Scientist: The target is a DUF2218 domain-containing protein from Mycolicibacterium.

Target sequence: MATETISTARVVTKRAPRYGKQLVSHLSRRSVGHWDPDTSTGTLNMSGGAAHVTLTSTVEALLLEIRAADTDIANYEDVLGRHLVRFADRDELHVQWERSDGTTGTAQ

Starting minibinder sequence: PPLSPYNPDQLDFFGLTREEIEIAMALVNRAIAEDTDAAWDRFFRVVNRMADEAEAREAAKKGKNQ

The two are predicted to dock like this:
């Protein structure tokens, strides 16, 4: 029986608001997304509510959180991470996901 | 399911000129039509460069206003 898990990533960058907004904008074509420019935070509701994503900017990193079924979480990690690393032309972004259930998340 | 088109608000990275937005819209529409990795990478590369230039313009304005 599938249970909800949480996966998080801390993506080191000095351009978190740029990449966070770009990720929300790009994925909002197939999802319900919102970006708040005043706080540099965002949300995505993917697959009709099956996955809930938050994005938070800090000066040194973009923080991502996915809430989804444990059977689906790797797919959502892959979608978010693969898109994010393609946005940086000269920044070498790396995404390592950490899961609340203690299993190792995916990397991009 | 069919991909939704981009709209200009999704491309506004603070301080882009009208011309820059028009160029980015043309590239994203081409990427949607071709739907190849190369076309999408070209679009992302151009938008990232435009964002760098917009940030540089904003930084120059702040230095000028000291």
């Amino acid at each position: 029986m599938a249970t909800e898990t949480i996966s998080t990533a801390r993506v080191v960058t000095k351009r978190a608001p740029r990449y966070g907004k770009q990720l929300v904008s790009h994925l909002s074509r197939r999802s319900v997304g919102h970006w708040d420019p005043d706080t540099s935070t965002g949300t995505l509701n993917m697959s009709g509510g099956a996955a809930h994503v938050t994005l938070t900017s800090t000066v040194e990193a973009l923080l991502l959180e996915i809430r989804a079924a444990d059977t689906d979480i790797a797919n959502y990690e892959d979608v978010l991470g693969r898109h994010l690393v393609r946005f940086a032309d000269r920044d070498e972004l790396h995404v390592q996901w950490e899961r609340s259930d203690g299993t190792t998340g995916t990397a991009q | 399911p069919p991909l939704s088109p981009y709209n200009p608000d999704q491309l506004d990275f603070f301080g882009l000129t009208r011309e820059e937005i028009e160029i980015a819209m043309a590239l994203v529409n081409r990427a949607i039509a071709e739907d190849t990795d190369a076309a999408w990478d070209r679009f992302f590369r151009v938008v990232n460069r435009m964002a760098d230039e917009a940030e540089a313009r904003e930084a120059a304005k702040k230095g000028k206003n000291q």

All structures and binding effects here are computed rather than measured, so they may be mistaken.

The first design changes the binder's F to N at position 44, N to F at 48 and R to K at 57, all in helix 3. F44 rests against the target's R86 and F87, N48 hydrogen-bonds to its R18, and R57 has no lasting contact. Does the modelled complex tighten or loosen?

Colleague: It loosens, and no reliable pose emerges. Losing either the aromatic ring or the amide from its place could be responsible.

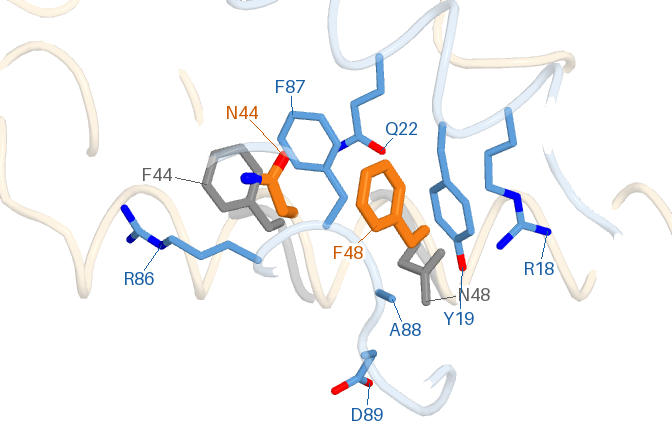
The binder's F to N at 44 and N to F at 48 near target R18, R86 and F87, with old side chains gray, new ones orange and target residues blue. These views use one predicted model apiece and draw its polar contacts as dashes; the discussion ignores those that don't recur across predictions.

Scientist: Would N to L at position 48 alone, replacing that partner of target R18, disrupt binding?

Colleague: Yes, predicted binding suffers, and the pose is uncertain. Leucine is similar in size, but its side chain cannot hydrogen-bond, so polarity probably matters here.

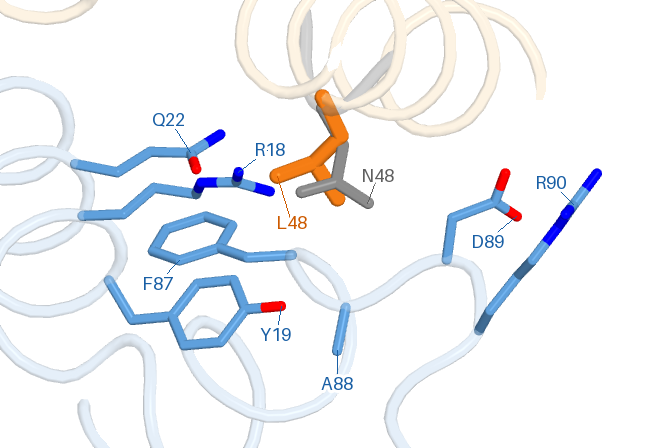
N to L at binder position 48, near target R18, Q22 and F87.

Scientist: The binder's S4, in its opening loop, touches target R29. Is S to D at position 4 expected to increase affinity?

Colleague: No, a decrease is expected, with no dependable pose. Aspartate beside arginine sounds favorable, and the contacts don't explain the loss.

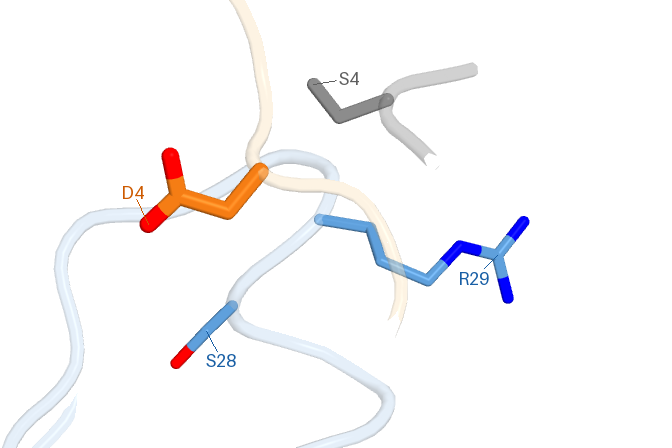
S to D at binder position 4, beside target S28 and R29.

Scientist: D12, in the binder's helix 1, has no consistent target contact. Is D to Y at position 12 a gain-of-affinity mutation?

Colleague: Yes, predicted affinity improves, and this becomes the working design. Y12 lies against target K21, perhaps using its ring to cover the lysine's hydrocarbon stem. The pose also shifts: binder D35 gains salt bridges to target R29 and R30, and binder F44 reaches target Q22, while the binder's S4 and Q10 let go of target R29 and S25, respectively.

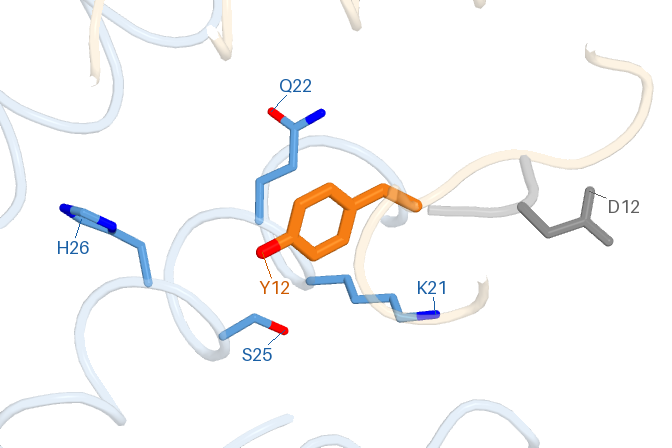
D to Y at binder position 12, near target K21, Q22 and S25.

Scientist: The neighboring F13 now leans on target R18. Does F to D at position 13 leave binding better or worse than in the working design?

Colleague: Worse, by prediction, and the binder's placement is unclear. A short carboxylate apparently cannot replace a broad ring, even near arginine.

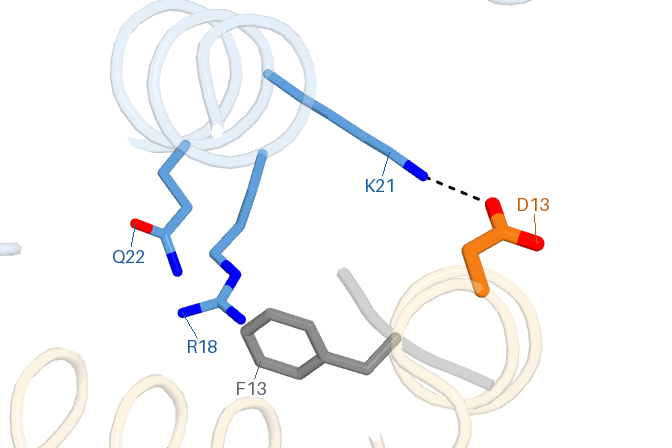
F to D at binder position 13, near target R18, K21 and Q22.

Scientist: Next come Y to D at position 12, M to A at 25 and K to G at 62. Of these binder residues, only Y12 keeps a target contact, with K21. Is the computed complex tighter or looser?

Colleague: Much looser, without a credible pose. Undoing the tyrosine probably contributes, though the other mutations could unsettle the binder's helices.

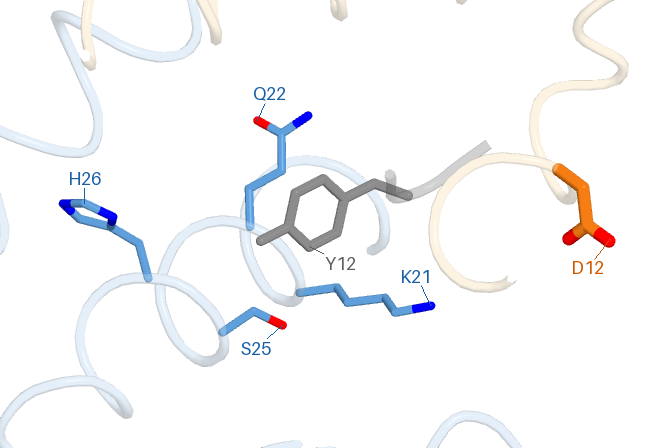
Y to D at binder position 12, near target K21 and Q22.

Scientist: Take D to E at position 9, F to Q at 13 and D to S at 35. The binder's D9 grazes target K21, F13 meets target R18, and D35, in a loop, pairs with target R29 and R30. Would these disrupt binding?

Colleague: Yes, modelled binding weakens, and no clear pose forms. Both a ring and a well-placed negative charge disappear, and their effects can't be separated.

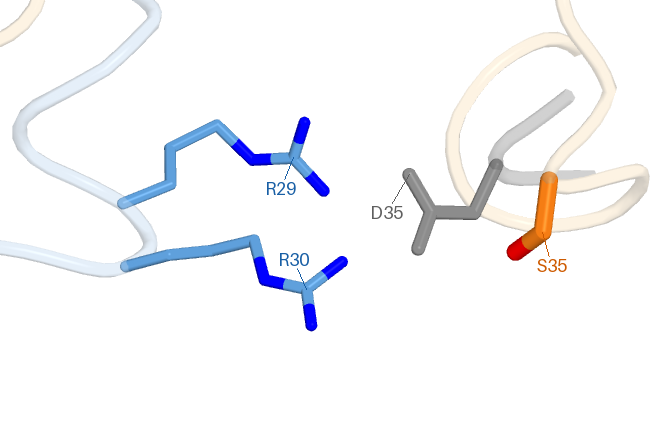
D to S at binder position 35, beside target R29 and R30.

Scientist: Is affinity expected to rise with Y to D at position 12, R to E at 42 and F to G at 44? The binder's Y12 touches target K21, R42 has no regular partner, and F44 nestles among target Q22, H26 and F87.

Colleague: No, a large drop is expected, with the pose unresolved. Both aromatic contacts are removed, and glycine may also destabilize helix 3.

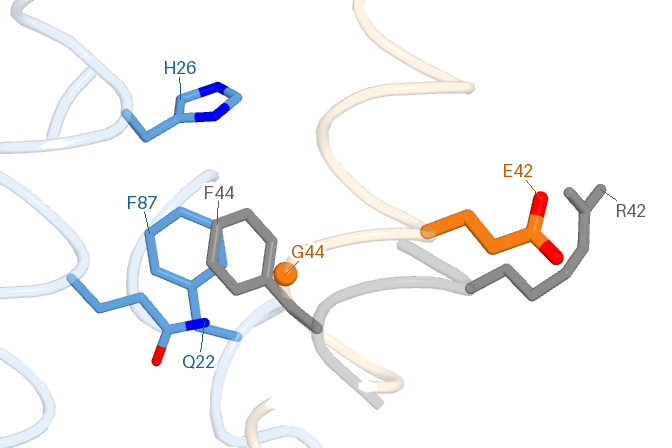
R to E at binder position 42 and F to G at 44, with target Q22, H26 and F87.

Scientist: What about F to M at position 13, A to E at 33 and N to D at 48? The binder's F13 meets target R18, A33 makes no stable contact, and N48 now hydrogen-bonds to target Q22 and the backbone of F87. Is that a gain?

Colleague: No, predicted affinity falls sharply, and the pose is unreliable. Aspartate cannot donate a hydrogen bond as asparagine does, a plausible cause, though the other mutations may share the blame.

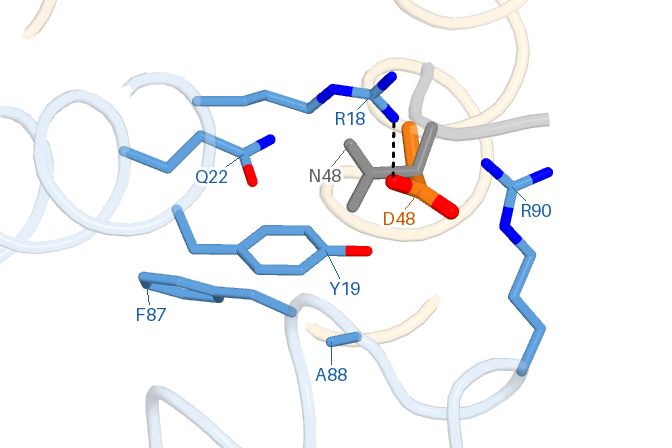
N to D at binder position 48, near target Q22 and F87.

Scientist: Is binding better or worse with just F to A at position 44, where the ring meets target Q22, H26 and F87?

Colleague: Far worse in the prediction, with no settled pose. Alanine suits helices, so the likely cause is the gap left by the ring.

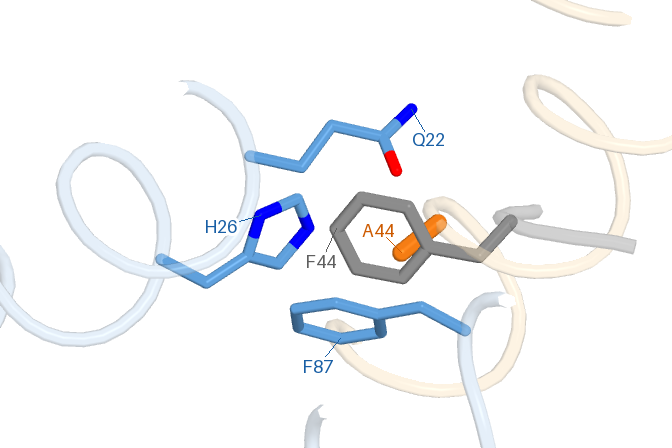
F to A at binder position 44, facing target Q22, H26 and F87.

Scientist: One turn away, the binder's W40 lies against target H26 and R29. Does W to T at position 40 tighten or loosen the modelled complex?

Colleague: It loosens it greatly, leaving the pose in doubt. Threonine presumably cannot match the flat surface tryptophan offers to histidine and arginine.

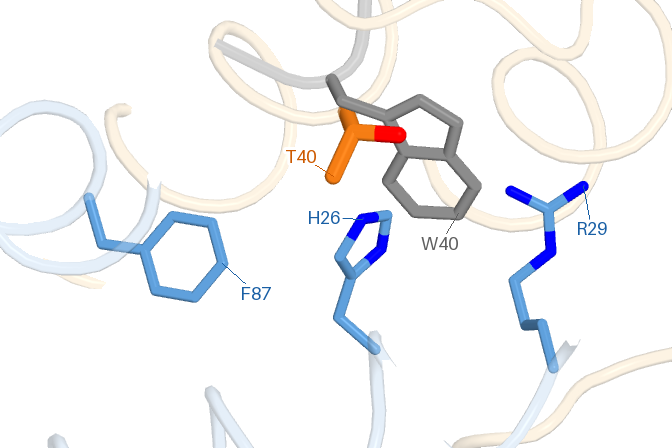
W to T at binder position 40, near target H26 and R29.

Scientist: Would W to Q at position 40, a longer replacement facing the same target residues, disrupt binding?

Colleague: Yes, severely in the model, again without a trustworthy pose. Reach and hydrogen-bonding ability seem no substitute for the large aromatic face.

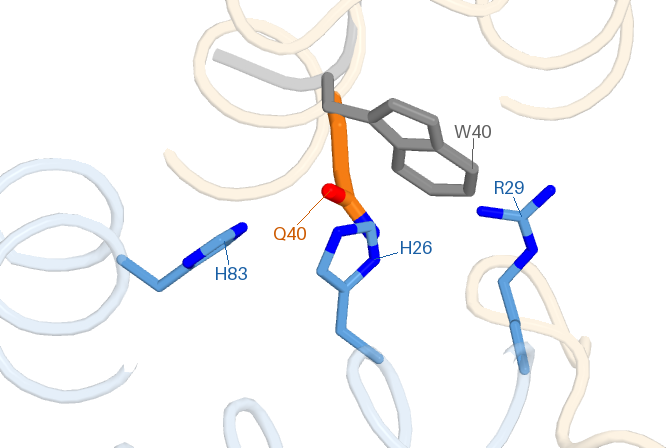
W to Q at binder position 40, near target H26, R29 and H83.

Scientist: Farther along helix 3, the binder's A51 just brushes target R18. Is A to R at position 51 expected to increase affinity?

Colleague: No, a steep decrease is expected, and no convincing pose appears. A positive charge beside the target's arginine is probably repelled.

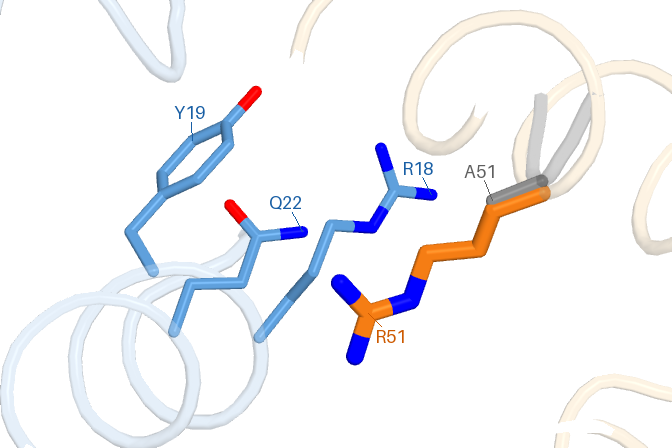
A to R at binder position 51, near target R18, Y19 and Q22.

Scientist: Consider Q to E at position 10, D to Q at 37 and A to I at 51. The binder's Q10 currently lacks a firm contact, D37 forms a salt bridge with target R86, and A51 skims target R18. Is this a gain in affinity?

Colleague: Yes, a large predicted gain, and all these mutations enter the working design. E10 forms a salt bridge with target K21, Q37 hydrogen-bonds to and lies along target R86, and I51 presses against target R18. In the binder's opening loop, P5's backbone hydrogen-bonds to target K21 and Y6 engages target K21 and Q22, although binder E55 loses its bridge to target R15. Charge pairing and fuller packing probably help, but no mutation can be credited alone.

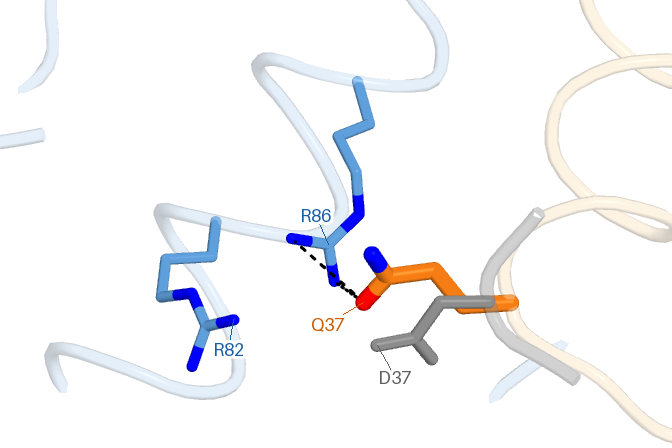
D to Q at binder position 37, beside target R82 and R86.

Scientist: Now take F to L at position 44, R to T at 45 and R to Q at 49. The binder's F44 contacts target Q22, H26 and F87, R45 pairs with target D89, and R49 rests on target R90. Better or worse than the working design?

Colleague: Much worse, as computed, with no well-defined pose. Leucine may fill the ring's space poorly, but the lost salt bridge or the shorter side chain at 49 could also matter.

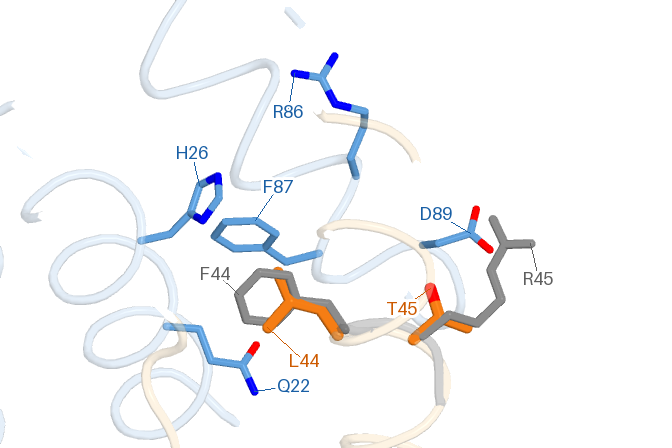
F to L at binder position 44 and R to T at 45, near target H26, F87 and D89.

Scientist: In this working design, does F to A at position 44, still facing target Q22, H26 and F87, tighten or loosen the complex?

Colleague: The modelled complex is far looser, and its pose uncertain. The added contacts elsewhere apparently cannot compensate for that ring.

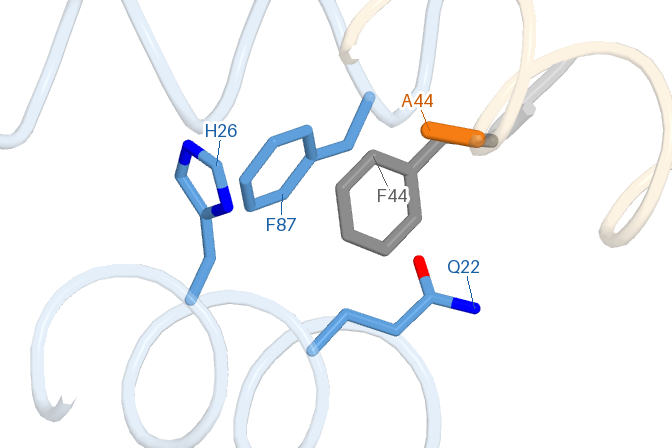
F to A at binder position 44, with target Q22, H26 and F87.

Scientist: Would I to G at position 51, replacing the side chain against target R18, disrupt binding?

Colleague: Yes, predicted binding drops heavily, with no secure pose. Glycine removes the packing surface and makes helices more flexible, so either effect could contribute.

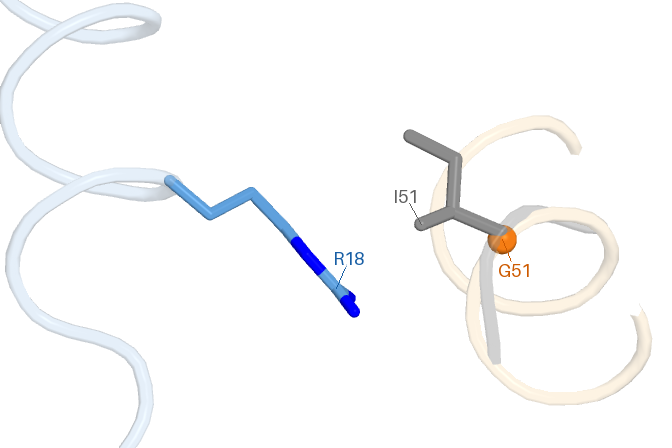
I to G at binder position 51, beside target R18.

Scientist: Is an increase expected from E to P at position 10, D to N at 35 and D to T at 52? The binder's E10 forms a salt bridge with target K21, D35 with target R29 and R30, and D52 with target R15, R18 and R90.

Colleague: No, a large decrease is expected, and the pose is indeterminate. Each mutation removes a negative charge facing positive ones, and proline may distort helix 1, but the individual costs are unknown.

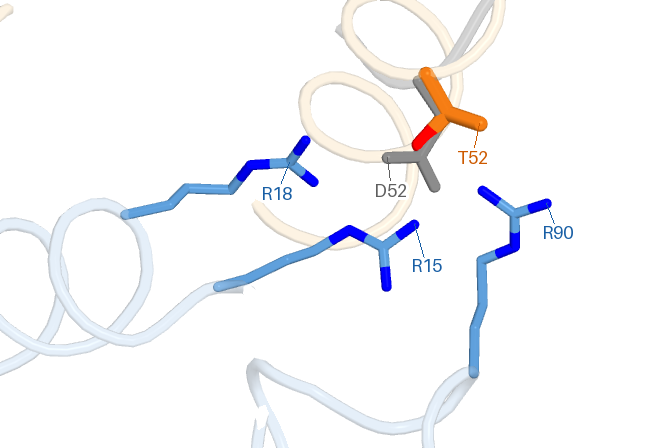
D to T at binder position 52, near target R15, R18 and R90.

Scientist: Which design is best overall?

Colleague: The one carrying Q to E at position 10, D to Y at 12, D to Q at 37 and A to I at 51. It is predicted to bind far better than the start, with a confidently modelled interface.

Its sequence is: PPLSPYNPDELYFFGLTREEIEIAMALVNRAIAEDTQAAWDRFFRVVNRMIDEAEAREAAKKGKNQ

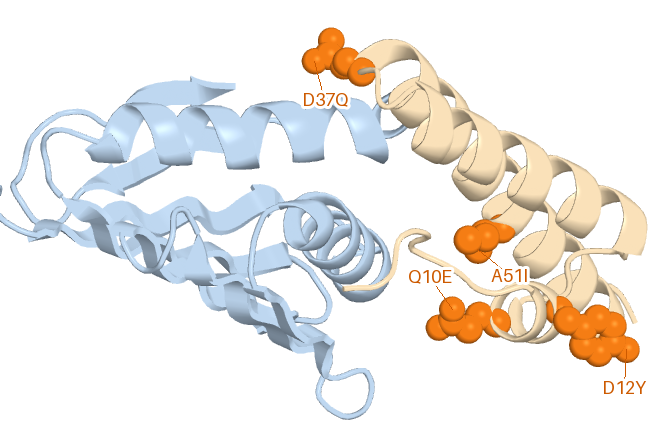
The final complex, with the target pale blue, the binder pale orange and side chains that differ from the start as orange spheres.

Scientist: What does this target want from a binder?

Colleague: The predictions favor an aromatic core on the binder's helix 3, with W40 against target H26 and R29, and F44 against target Q22, H26 and F87. Next to it, they favor an amide at binder position 48, bonding to target Q22 and the F87 backbone, and a nonpolar side chain such as isoleucine at 51 against target R18. Rings at binder positions 12 and 13 were favored earlier, though neither keeps a steady contact in the final pose.

Around that core, the binder's acidic E10, D35, D41, D52 and E55 meet the target's lysine and arginines, while binder Q37 holds target R86 and binder R45 pairs with target D89. Support for these comes from contacts and combined mutations, so it is less direct.

The predictions argue against shrinking the binder's rings at 40 and 44, leucine at 48, and arginine or glycine at 51. They also discourage adding acids merely because the target site is positive, since aspartate fares worse at binder positions 4 and 13.